Designing a minibinder against Agromyces YjbR

A binder at this site faced a mixed surface, with aromatic and aliphatic side chains lying among acidic and basic ones. The chemical problem was to cover the nonpolar parts without stranding a charge away from water or a partner. The target was the YjbR protein of an unclassified Agromyces, possibly a single domain of it, and the binder was a 66-residue, two-helix miniprotein. Every structure and binding outcome here was computed, and none came from measurement.

Target sequence: MSFKDDLAAAKAAVAPAKSPVIEVAVHGKLHQVVFYRASSVDWSHAAMKHLPRMDVALDRKNGYDLAGVSREISAKYGRVLEGDVETQMPAEDWVDFWTVIAPASARDIEASVWHLHEFDAEREIEDAKKASKRRPVSRKKSG

Starting binder: MMTEAEILEREIEELEKWIEEAKKEYEEVAKTDGDPDELDLIAMKIFAMEAYLRSLKRNLKREKER

The predicted pose of the binder on its target:
């Protein structure tokens, strides 16, 4: 199996990974947001700007401030849903959004951003390892 | 072809399994050496996974109401 073949398949794949829809109250009204997985370049640049909070175990493990990174990628990778229509807001609107929402809502969004960028990547590696171990080892080889 | 609801149900089931394994890991670490930093890390991962699970379940409910 060639690396080039797998890369081509990945480029042909359907829509980019995104979070489930997250419900949040803004000014007493229910709104919906969703986040897409950032590119590795954009994620790395964001992570380099946001030093980990040393009293937060997950930040120490990841090497960056998850809250800071989540906020930074919002303009490019965050969307507000109105019905089924996704709207991309500019950075200043995201700053206002993060300022006004409840702390619990902010943590829910941050958790989804972490899941999309860290947990899912870890899981993809584990799934690939399982597929590799199942291949010829579980059956007799001809030869 | 899987529907959106079926995809969500599968994701929920898989995440629930990962959460249970993380809770078992938490208990094992607490029993053996109890390193506070390791316990904090596992607990924060569980918190994040449970928050994501709540969003998945809300999405599933919404899909079933369509």
């Amino acid at each position: 199996m060639s690396f080039k073949d797998d890369l081509a398949a990945a480029k042909a794949a359907v829509a980019p990974a995104k979070s489930p829809v997250i419900e949040v109250a803004v000014h007493g009204k229910l709104h919906q947001v969703v986040f897409y997985r950032a590119s590795s370049v954009d994620w790395s640049h964001a992570a380099m700007k946001h030093l980990p909070r040393m009293d937060v175990a997950l930040d120490r493990k990841n090497g960056y401030d998850l809250a800071g990174v989540s906020r930074e990628i919002s303009a490019k990778y965050g969307r507000v849903l109105e019905g089924d229509v996704e709207t991309q807001m500019p950075a200043e609107d995201w700053v206002d959004f993060w300022t006004v929402i409840a702390p619990a809502s902010a943590r829910d969004i941050e958790a989804s951003v972490w899941h999309l960028h860290e947990f899912d990547a870890e899981r993809e590696i584990e799934d690939a390892k399982k597929a590799s171990k199942r291949r010829p080892v579980s059956r007799k080889k001809s030869g | 072809m899987m529907t959106e609801a079926e995809i969500l149900e599968r994701e929920i089931e898989e995440l629930e399994k990962w959460i249970e394994e993380a809770k078992k890991e938490y208990e094992e670490v607490a029993k053996t050496d109890g390193d506070p930093d390791e316990l904090d890390l596992i607990a924060m991962k569980i918190f994040a996974m449970e928050a994501y699970l709540r969003s998945l379940k809300r999405n599933l409910k919404r899909e079933k109401e369509r």

Each design made a substitution in the binder of the current lead, initially the starting sequence, and was compared with that lead.

1. Y52K replaced a tyrosine on the binder's second helix that lay against target P20, S112 and H115. The predicted interaction suffered. Lysine still reached P20 and H115 and formed a salt bridge with target D120, but S112 was released, and binder L15 and N59 lost packing too. The ion pair apparently could not replace a broad ring.

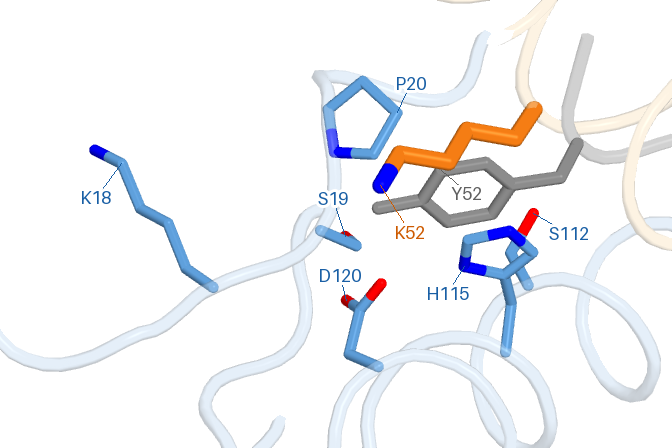
Y52K near target P20, S112, H115 and D120, with the old side chain gray, the new one orange and target residues blue. The close-ups each come from a single predicted structure, whose polar contacts are dashed; only those that persist from model to model count as bonds in the text.

2. M44E changed a second-helix methionine resting on the target's V56, A57 and L58. It made for a better predicted binder and became the current lead. Glutamate kept that packing and added hydrogen bonds to the backbone of A57 and L58. These residues begin a helix, where backbone NH groups are typically unpaired, so the carboxylate probably served as a cap.

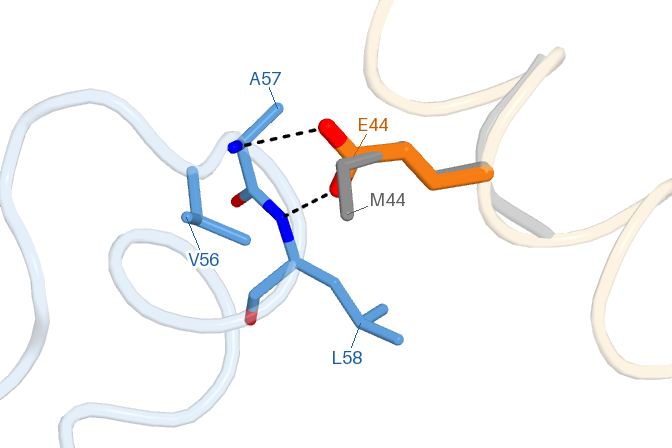
M44E beside target V56, A57 and L58.

3. W18N removed a first-helix tryptophan spanning target F119, R123 and E126. In the model, the variant looked neither better nor worse than the current lead, and it was not kept. Asparagine touched only F119, suggesting that the ring's wider reach contributed little.

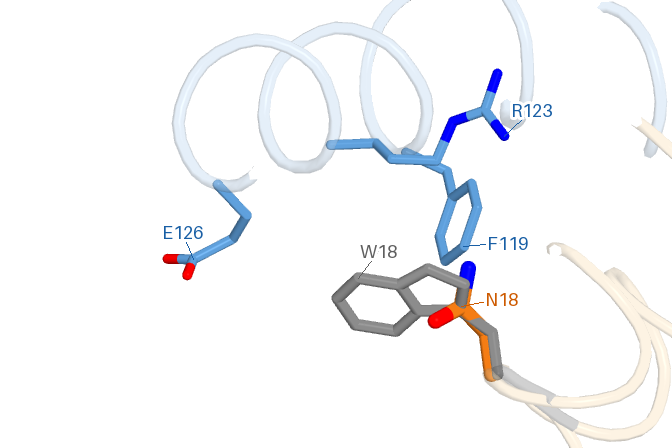
W18N facing target F119, R123 and E126.

4. W18D put an acid in place of the same tryptophan. Predicted affinity declined. Aspartate touched F119 and paired with R123, while binder L15 lost contact with F119. Since the similarly sized asparagine was tolerated, the likely cost was a negative charge beside an aromatic ring and near target E126.

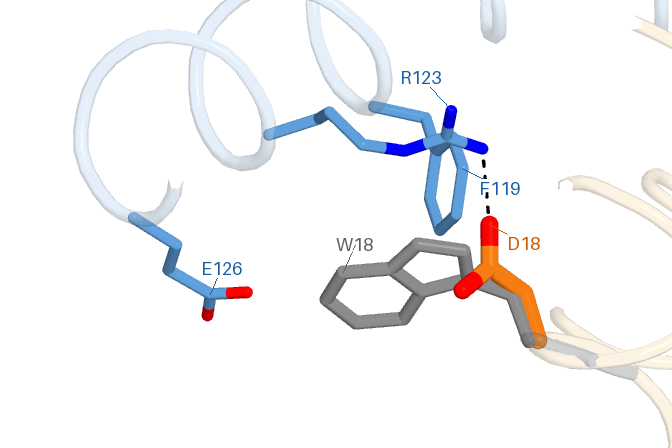
W18D with target F119, R123 and E126.

5. K45G stripped away a second-helix lysine that leaned on target W114. Modelled binding deteriorated sharply. No reliable bound arrangement emerged, so the new contacts were unknown. Glycine could have hurt both by uncovering the tryptophan and by destabilizing the binder's helix.

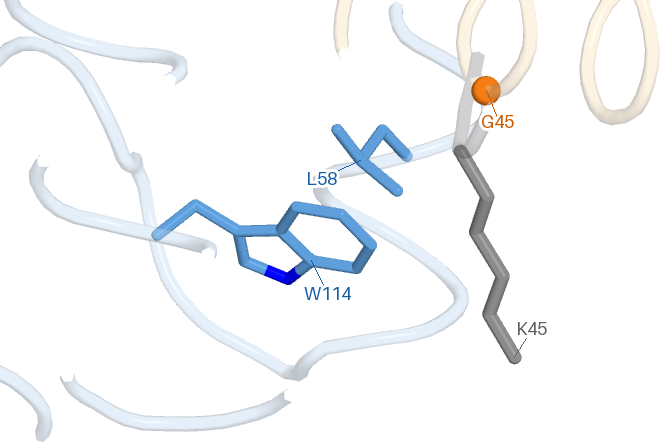
K45G near target L58 and W114.

6. L41M exchanged a second-helix leucine nestled against target A57, L58 and K61. The predicted consequence for complex formation was a loss. Methionine held only K61, and its flexible, unbranched chain perhaps fitted this patch less well.

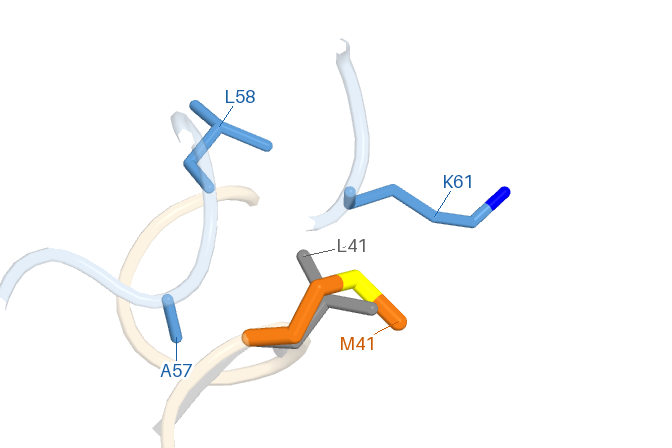
L41M beside target A57, L58 and K61.

7. L41F placed a ring at that same patch. Again the computed interaction suffered. Phenylalanine met L58 and K61 but not A57. Binder E44 lost its backbone hydrogen bonds and L15 left target F119, hinting that the ring had shifted the fit.

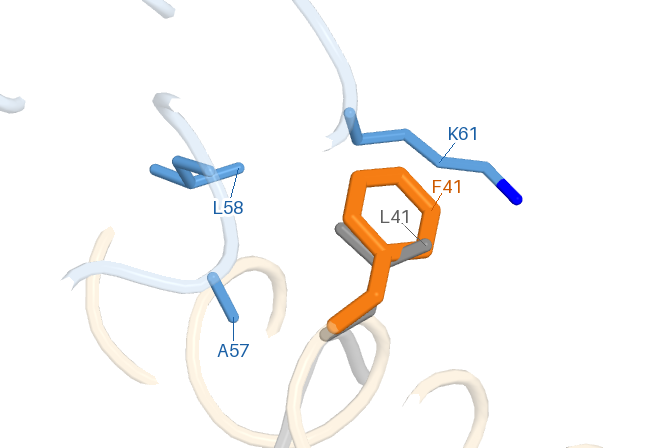
L41F against target A57, L58 and K61.

8. R54V removed a second-helix arginine that formed a salt bridge with target D108. This left predicted binding essentially unchanged, and the lead stayed. Valine made no lasting target contact, so the bridge had probably been worth little, as is common for ion pairs exposed to water.

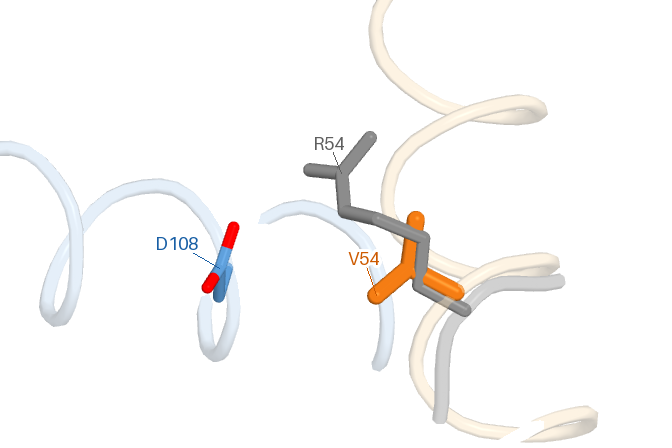
R54V opposite target D108.

9. F47Y added a hydroxyl to a second-helix phenylalanine lying along target R107. The variant was predicted to bind about as well as the current lead and was set aside. Tyrosine retained R107 and hydrogen-bonded to target D108, a bond that may only have replaced one to water.

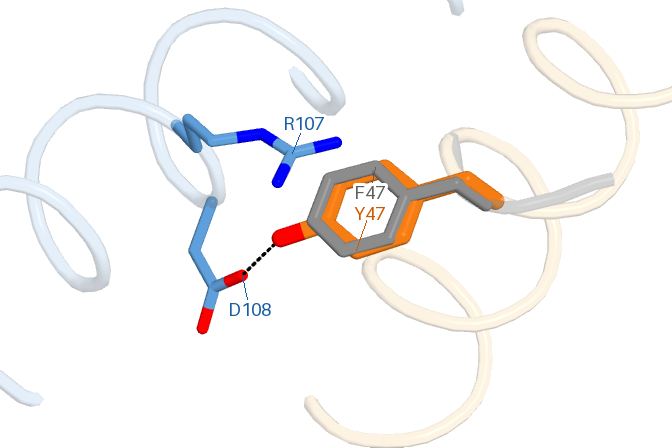
F47Y with target R107 and D108.

10. S55L enlarged a second-helix serine that touched target P20. Predicted affinity improved, and this design, carrying M44E and S55L, became the current lead. Leucine lay against target I22 and D108 instead, and the added nonpolar contact with I22 plausibly explained the gain. Binder R54 gave up its bridge to D108, consistent with design 8.

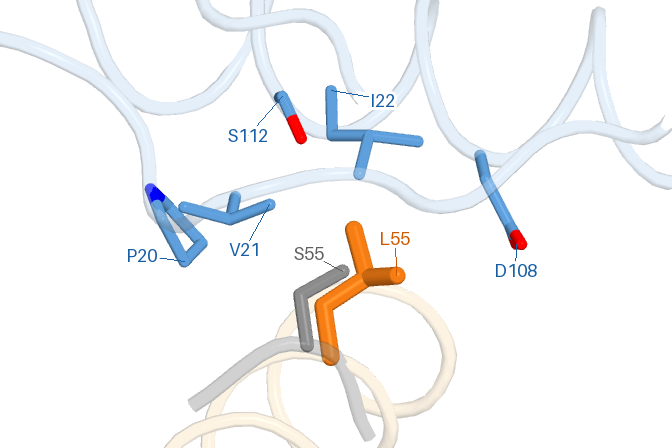
S55L among target P20, V21, I22, D108 and S112.

11. M49L altered a second-helix methionine in contact with target W114 and F119. Binding was expected to persist unchanged, and methionine was retained. Leucine reached both rings, so either aliphatic shape seemed adequate. Binder L15 lost F119 here too, which suggested that this loss alone did not explain the earlier declines.

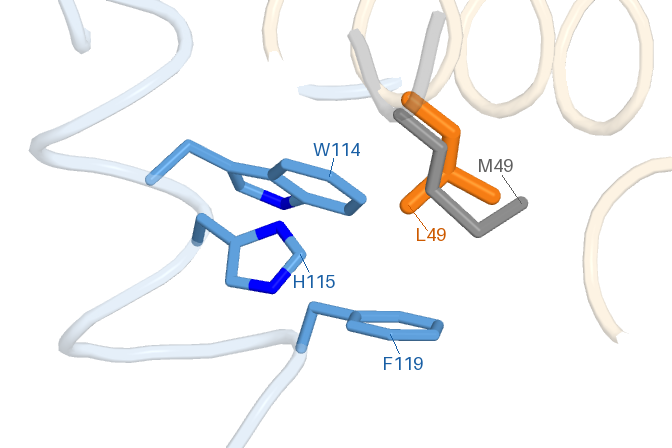
M49L near target W114, H115 and F119.

12. F47L took away the ring that lay along target R107. It made no appreciable difference to the predicted complex and was not adopted. Leucine had no persistent target contact. Together with F47Y, this implied that position 47 contributed little.

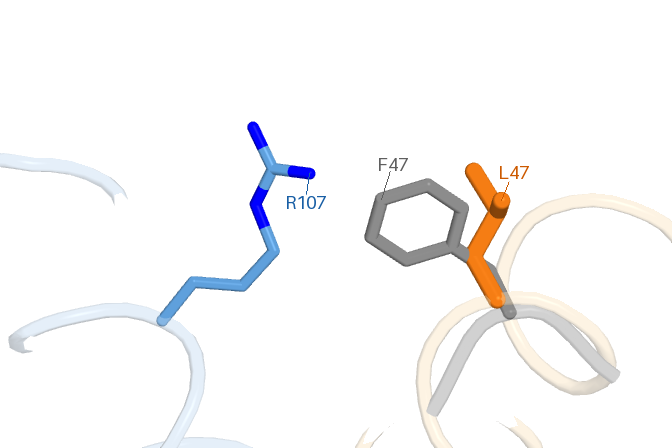
F47L opposite target R107.

13. L41F was tried again, now with S55L present, replacing the leucine that met target A57, L58 and K61. The modelled interaction suffered. Phenylalanine again missed A57, but E44 kept its hydrogen bonds, so their loss in design 7 could not be the general explanation.

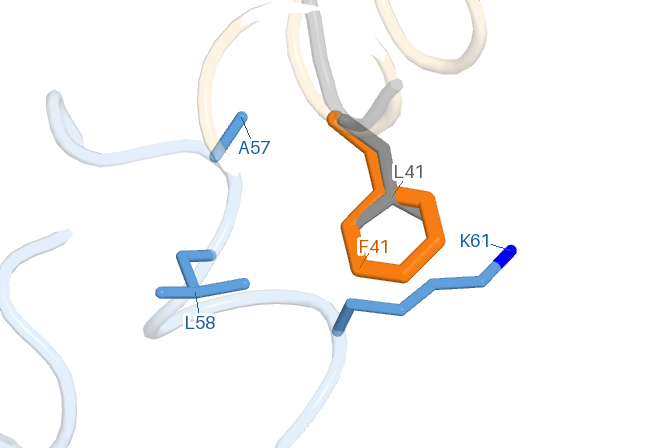
L41F in the S55L background, with target A57, L58 and K61.

14. Y52K also returned in this background, removing the ring from target P20, S112 and H115. It made for a far worse predicted binder. Lysine again lost S112 and bridged to D120. Binder L15, W18 and M49 lost contact with target F119, E126 and W114 respectively, while M49 moved onto H115 and R54 regained D108. Such widespread change suggested that the tyrosine helped seat both helices.

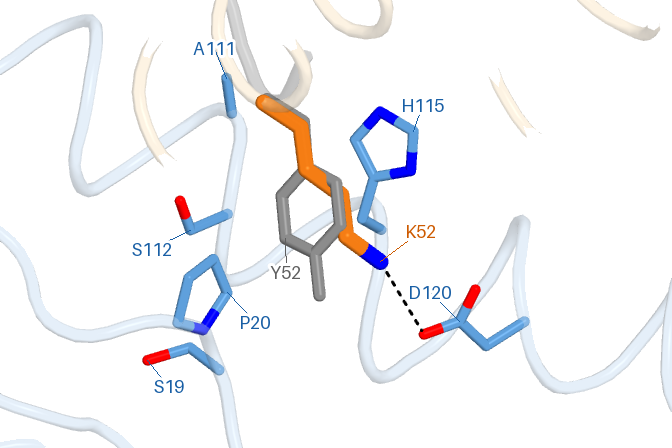
Y52K in the S55L background, with target P20, S112, H115 and D120.

15. L41Y offered tyrosine in place of the leucine touching target A57, L58 and K61. In the prediction it looked about equal to the current lead, which was retained. Like phenylalanine, it touched L58 and K61 and missed A57. The contacts did not explain why the two rings fared differently.

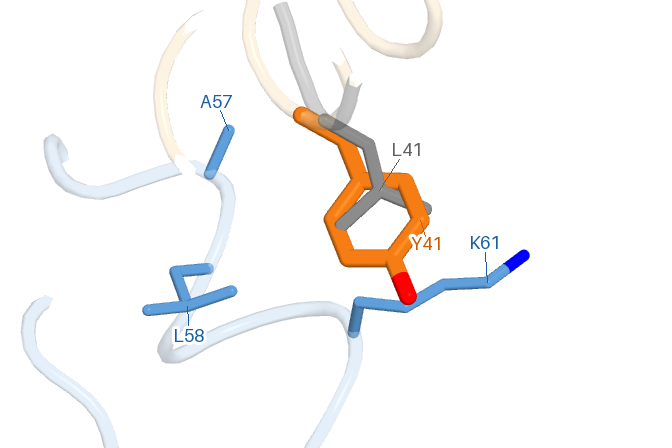
L41Y beside target A57, L58 and K61.

16. A48L enlarged a second-helix alanine that, in the current lead, touched only target W114. Computed affinity improved, and the design became the new lead. Leucine contacted both A111 and W114, probably filling nonpolar space that a methyl group had left open.

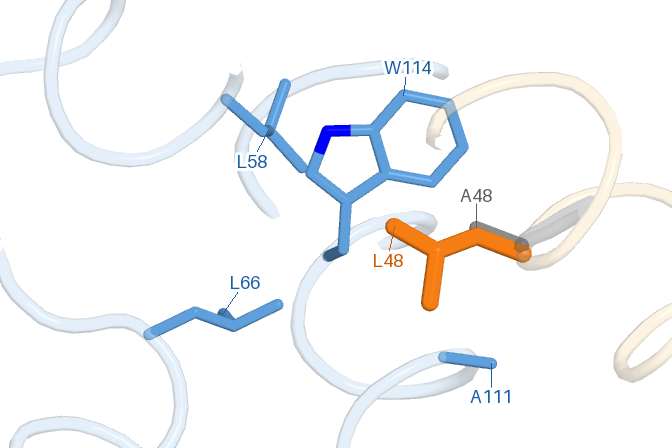
A48L among target L58, L66, A111 and W114.

17. A22K lengthened a first-helix alanine that had no steady partner on the target. Predicted binding stayed about the same, and the substitution was dropped. Lysine formed a salt bridge with target E122, but a flexible pair at the rim presumably offered little net benefit.

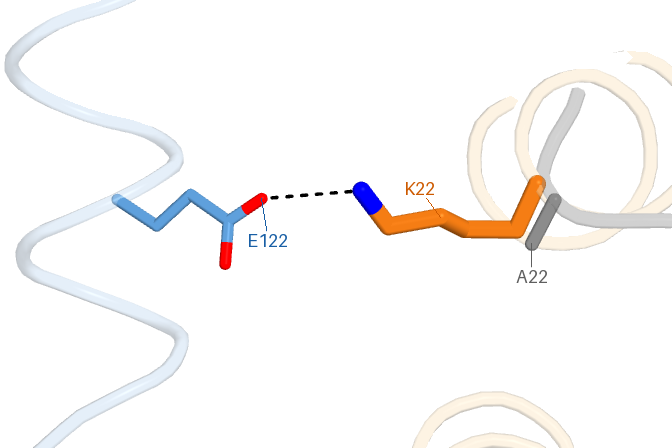
A22K facing target E122.

The best overall was design 16, which combined M44E, S55L and A48L. It was predicted to bind far better than the starting design, with a confidently modelled interface.

Best binder: MMTEAEILEREIEELEKWIEEAKKEYEEVAKTDGDPDELDLIAEKIFLMEAYLRLLKRNLKREKER

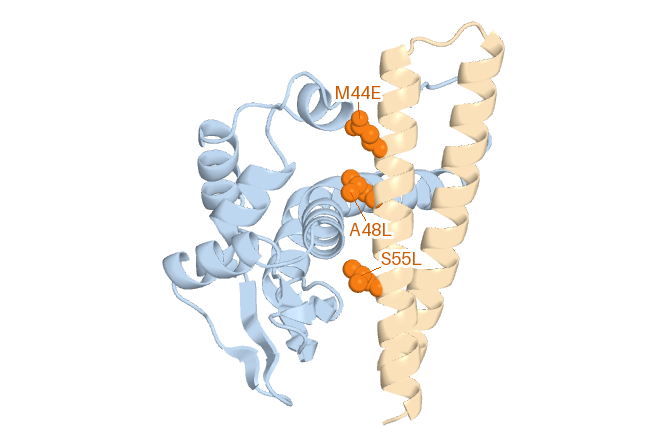
The whole final complex, with the target pale blue, the binder pale orange and the side chains that differ from the start as orange spheres.

The predictions favored an interface carried mainly by the binder's second helix. They preferred glutamate at 44 for the backbone of target A57 and L58, leucine at 48 against A111 and W114, and leucine at 55 against I22. They also favored keeping tyrosine at 52 over P20, S112 and H115, and lysine at 45 along W114, although each was compared with only one alternative. Position 41 suited leucine or tyrosine, and 49 accepted methionine or leucine.

Binder positions 22, 47 and 54 were permissive in the models, and 18 tolerated a small neutral side chain. The substitutions to avoid were lysine at 52, glycine at 45, aspartate at 18, and methionine or phenylalanine at 41. Overall, the predictions rewarded filling nonpolar gaps and satisfying the target's exposed backbone, while new salt bridges brought no gain.